The target is the probable septum site-determining protein MinC from Clostridioides difficile.

Target sequence: MSLREICSQELVEFKGNKRGIIVNIKREAPFEEIQEKIINKLEAYVGFFNGAKISKINSDCLTDMEILELKEGITSRFDVEFVEDQKIEENSNFPTKYVNTLRSGENIEFEGDVVILNDMKPGSKVLSKSNTVVMGDINAGAKVVAGGNVFVMGKIEGFVHAGAEGNEFAYVVAGNLNPKILQIADNIAEAPDDEENYESESEISPEIAFVSNGRIVIESYLSKLDK

Starting minibinder sequence: SLKNKNYSKKDIQIIRDLMEVISRIIDKAKNLEEGERELEKLKDYVERKHKGTIVYETLMKSLMFGFIIVAFEKR

All structures and binding effects here are computed and would need experiments to confirm them.

## Variant 1

How does the binder fare with tyrosine in place of loop residue Lys5 and alanine in place of Ile68 in helix 3?

Result: Predicted affinity holds steady, and the parent sequence stays. Position 5 hydrogen-bonds to target Asn118 through its backbone, which tyrosine preserves. Ala68 still touches target Pro206 but no longer reaches Val173 or Tyr221.

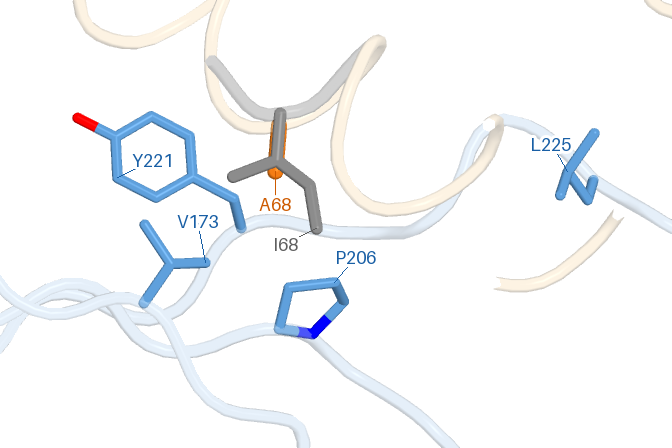
Alanine (orange) in place of Ile68 (gray), with target Val173, Pro206 and Tyr221 (blue). The close-ups each come from a single predicted structure, whose polar contacts are dashed; the text goes by what most predictions agree on, which may be fewer bonds.

## Variant 2

What follows from lysine in place of Gln13 and tryptophan in place of Met19 in helix 1, plus tryptophan in place of Ala71 in helix 3?

Result: The variant scores below the parent sequence. Lys13 pairs with target Glu84 and Trp71 reaches target Lys224. Position 19, however, loses target Val115 and Val133, keeping only Met135, so its bulky ring may fit poorly.

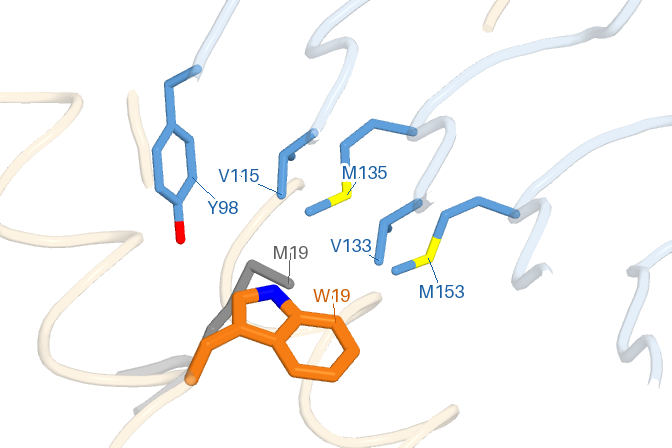
Tryptophan in place of Met19, with target Val115, Val133 and Met135.

## Variant 3

What about tyrosine in place of Met19 alone?

Result: Predicted affinity falls. Tyrosine retains target Val133 but loses Val115 and Met135, suggesting that flexible methionine follows this hydrophobic surface better than a rigid ring.

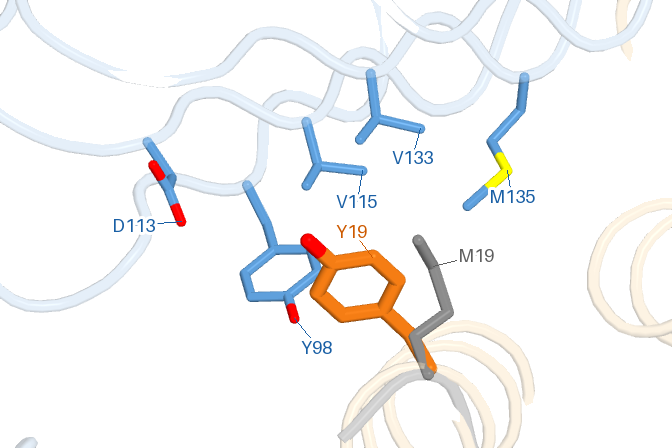
Tyrosine in place of Met19, with target Val115, Val133 and Met135.

## Variant 4

What happens with lysine in place of Leu2 and tyrosine in place of Asn4 in the opening loop, plus lysine in place of Arg16 in helix 1?

Result: The calculation disfavors them. Lys2 pairs with target Asp137 but approaches the target's like-charged Lys155. Lys16 forms a salt bridge with target Glu84 but lacks arginine's hydrogen bond to the target Phe82 backbone. Either drawback could contribute.

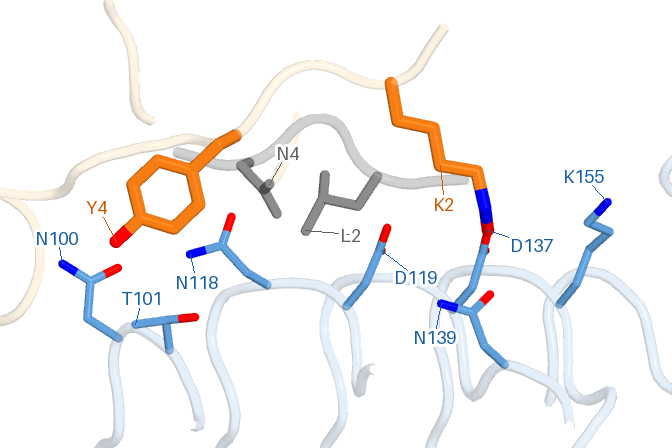
Lysine in place of Leu2 and tyrosine in place of Asn4, binders overlaid, with target Asn118, Asp137 and Lys155.

## Variant 5

What does leucine in place of Ile68 do?

Result: It is slightly inferior by the score. Leucine trades target Pro206 for Leu225 while keeping Val173 and Tyr221, a small rearrangement with no obvious penalty.

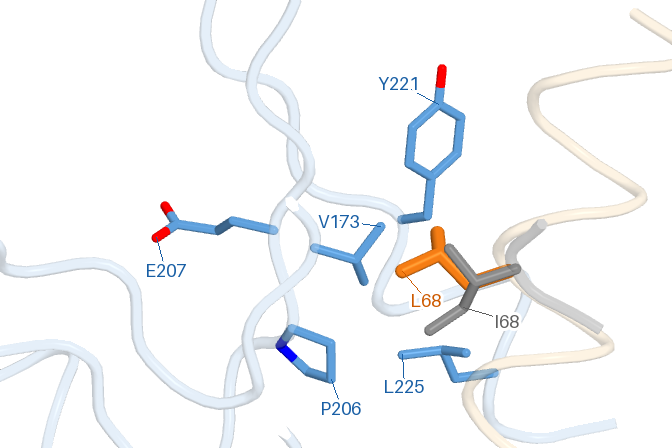
Leucine in place of Ile68, with target Pro206 and Leu225.

## Variant 6

How do glutamine in place of Asn4, phenylalanine in place of Gln13 and, in helix 2, tyrosine in place of His50 fare?

Result: They score about level with the parent sequence, which stays. Gln4 gains a hydrogen bond to target Thr101, perhaps offsetting the one position 50 loses to target Glu72. Position 13 shifts from target Phe82 to Glu81.

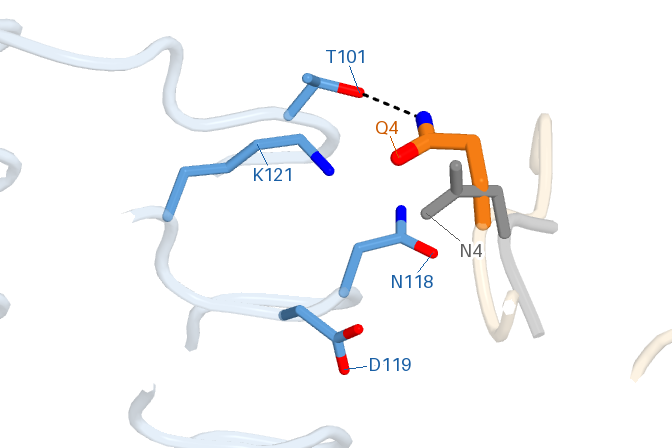
Glutamine in place of Asn4, with target Thr101 and Asn118.

## Variant 7

What comes of phenylalanine in place of Asp17, asparagine in place of Leu18 and arginine in place of Lys28, all in helix 1?

Result: Predicted affinity rises, and this becomes the parent sequence. Position 17 exchanges a salt bridge with target Lys71 for packing against that lysine and target Phe82. Where leucine only grazed target Leu68, Asn18 rests against it and hydrogen-bonds to target Glu72. Arg28 preserves the salt bridge to target Asp64. The new contacts plausibly help, but no change is tested alone.

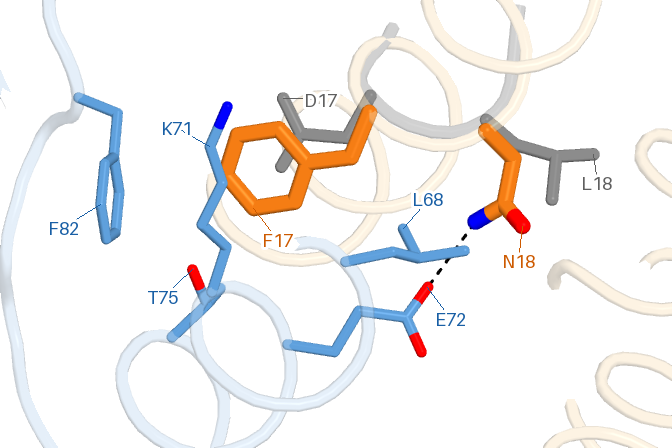
Phenylalanine in place of Asp17 and asparagine in place of Leu18, with target Leu68, Lys71, Glu72 and Phe82.

## Variant 8

What is the effect of histidine in place of loop residue Asn6?

Result: Predicted affinity hardly moves, and the change is dropped. Both side chains merely brush target Asn100.

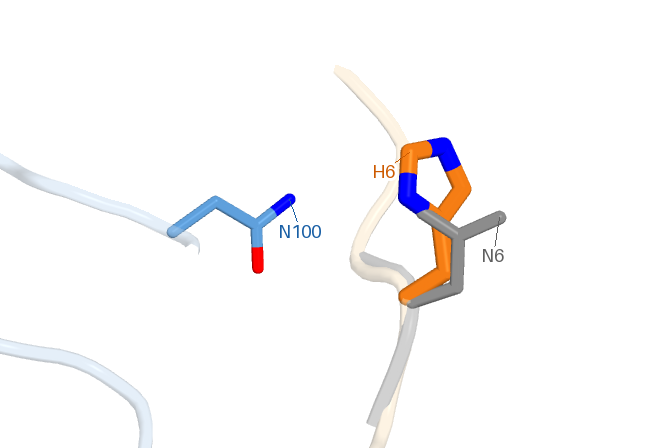
Histidine in place of Asn6, with target Asn100.

## Variant 9

What about asparagine in place of Leu2, aspartate in place of Asn4 and phenylalanine in place of Gln13?

Result: The variant scores far below the parent sequence. In the parent, Leu2 touches target Met135, Asn4 hydrogen-bonds to target Asp119, and Gln13 bonds to target Thr75 and the backbone of Val80 and Phe82. A phenyl ring cannot make such bonds, but the variant's placement is too uncertain to show a cause.

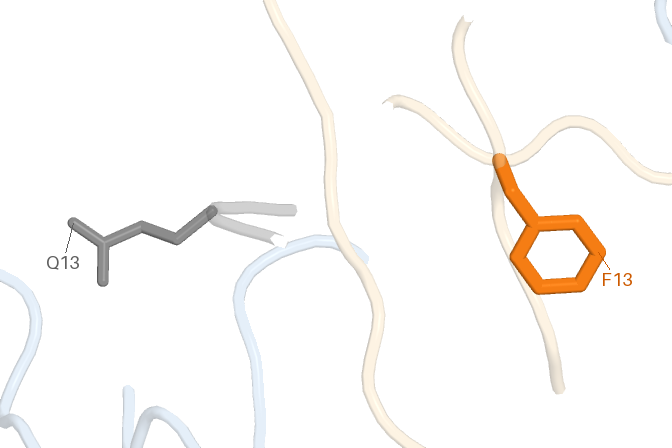
Phenylalanine in place of Gln13, binders overlaid.

## Variant 10

How does the binder respond to histidine in place of loop residue Tyr7, tryptophan in place of Gln13 and asparagine in place of Arg28?

Result: Predicted affinity falls steeply. No reliable binding geometry emerges. The changes put at risk Tyr7's packing against target Asn100 and Leu117, Gln13's hydrogen bonds and Arg28's pairing with target Asp64.

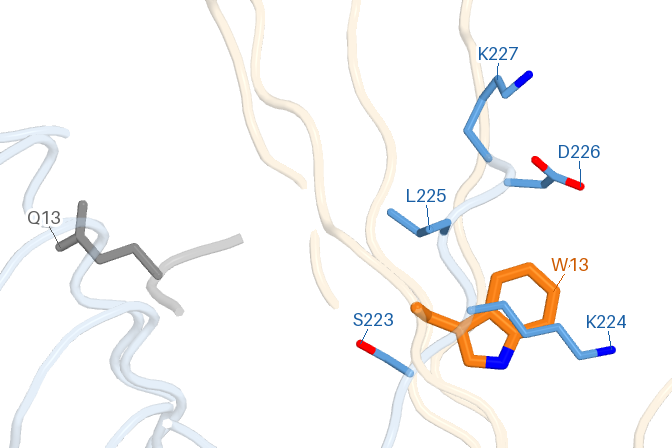
Tryptophan in place of Gln13, binders overlaid, with target Lys224 and Leu225.

## Variant 11

What do leucine in place of Asn4 and tryptophan in place of Tyr7 do?

Result: They are computed to be about neutral and are not kept. Leu4 still meets target Asn118, though without the bond to Asp119, and Trp7 covers target Asn100 and Leu117 as tyrosine does.

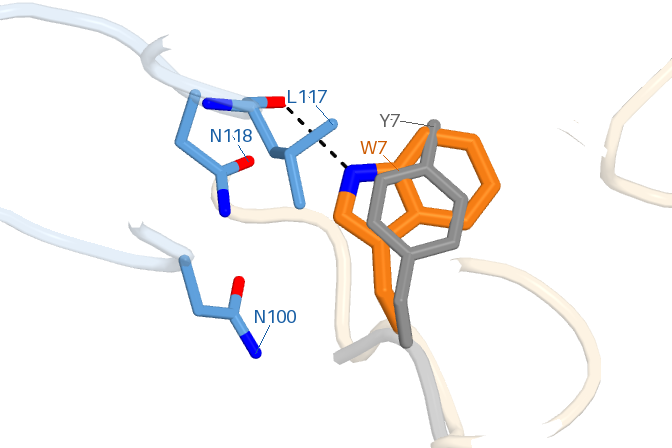
Tryptophan in place of Tyr7, with target Asn100 and Leu117.

## Variant 12

What follows from methionine in place of Asn18 and, in helix 3, leucine in place of Phe72 and methionine in place of Glu73?

Result: The calculation strongly disfavors the set. The methionines remove hydrogen bonds to target Glu72 and Tyr171, respectively, while Leu72 trades target Phe210 for Tyr221. Both polar and aromatic losses may matter.

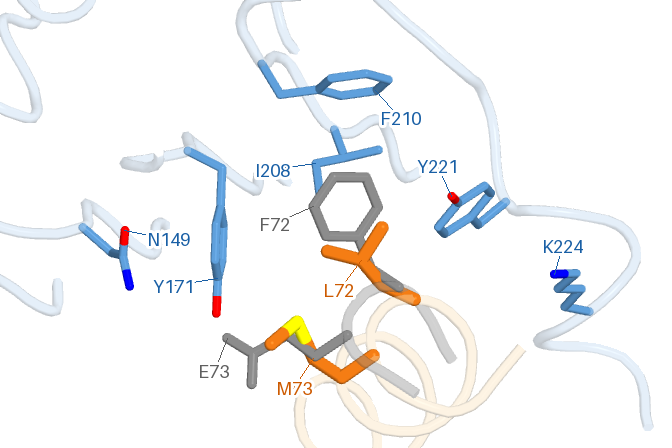
Leucine in place of Phe72 and methionine in place of Glu73, with target Tyr171 and Phe210.

## Variant 13

How does leucine in place of Ile68 fare in the current parent sequence?

Result: It scores about the same, and isoleucine stays. Leucine keeps target Pro206 and Tyr221 and adds Val173, so an extra contact need not bring a gain.

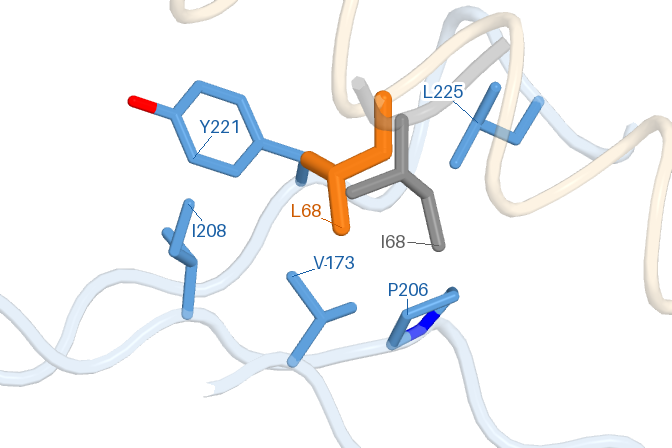
Leucine in place of Ile68, with target Val173, Pro206 and Tyr221.

## Variant 14

What about leucine in place of Ile54, in the loop between helices 2 and 3?

Result: It is slightly superior by the score and joins the parent sequence. Neither residue touches the target consistently, so contacts do not explain the gain.

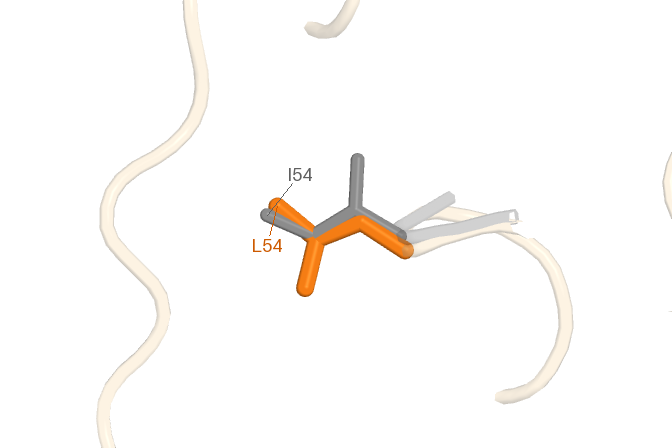
Leucine in place of Ile54.

## Variant 15

What happens with tyrosine in place of Gln13 and, in helix 3, leucine in place of Met64?

Result: The pair is computed to be highly unfavorable. The binder cannot be placed reliably. Disruption of Gln13's hydrogen bonds, or of Met64's packing against target Pro206 and Leu225, might be responsible.

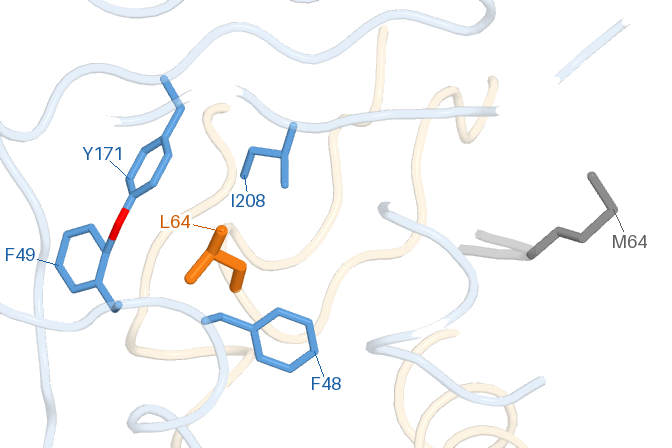
Leucine in place of Met64, binders overlaid, with target Phe48, Phe49, Tyr171 and Ile208.

## Variant 16

What comes of glutamate in place of Asn4 and, in helix 1, leucine in place of Val21?

Result: Predicted affinity rises slightly, and both changes are carried forward. Position 4, marginal in the parent sequence, now hydrogen-bonds to target Thr101 and lies against Asn118. The longer Leu21 reaches target Asp64 as well as Leu68. Either could supply the gain.

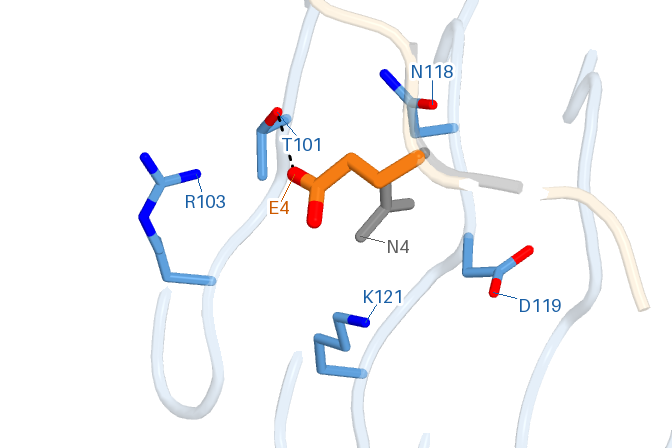
Glutamate in place of Asn4, with target Thr101 and Asn118.

## Variant 17

How do lysine in place of Phe17 and, at the chain ends, lysine in place of Ser1 and leucine in place of Arg75 fare?

Result: The variant is inferior by the score. Lys1 gains salt bridges to target Asp119 and Asp137, but Lys17 gives up target Leu68 and Phe82, and Leu75 cannot pair with target Glu219. These losses may outweigh the new bridges.

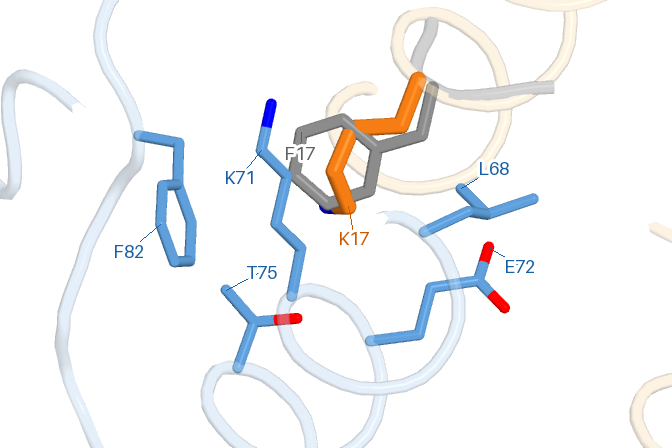
Lysine in place of Phe17, with target Leu68, Lys71 and Phe82.

## What the predictions favor

Variant 16 is the best overall and scores far above the starting design.

Final sequence: SLKEKNYSKKDIQIIRFNMELISRIIDRAKNLEEGERELEKLKDYVERKHKGTLVYETLMKSLMFGFIIVAFEKR

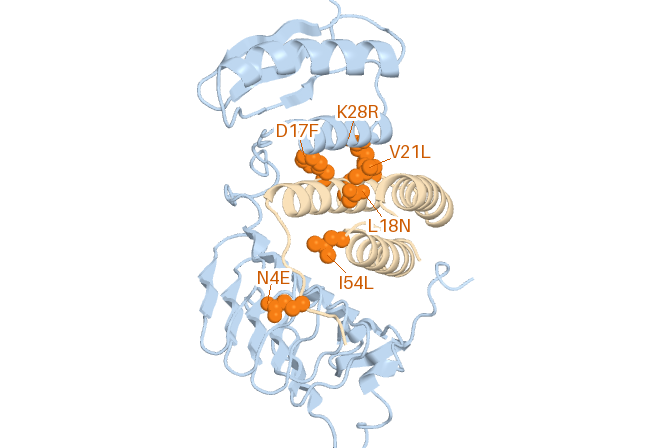
The final complex, with the target pale blue, the binder pale orange and changed side chains as orange spheres.

Along binder helix 1, the predictions favor mixed chemistry: hydrogen-bonding Gln13, Arg16 and Asn18, hydrophobic Phe17 and Leu21 against target Leu68, flexible Met19 across target Val115, Val133 and Met135, and positive Arg24 and Arg28 facing target Asp64. In the opening loop, either tyrosine or tryptophan at position 7 covers target Leu117.

Binder helix 3 supplies hydrophobic Met64, Phe65, Ile68 and Phe72, with Glu73 hydrogen-bonding to target Tyr171. Binder Phe65 and, in helix 2, Tyr45 make broad modelled contacts but are never varied.

The predictions argue against bulky rings at binder position 19. More tentatively, since these changes come in groups, they disfavor lysine at 17, nonpolar residues at 18 and 73, and aromatics at 13 once glutamine's hydrogen bonds are established.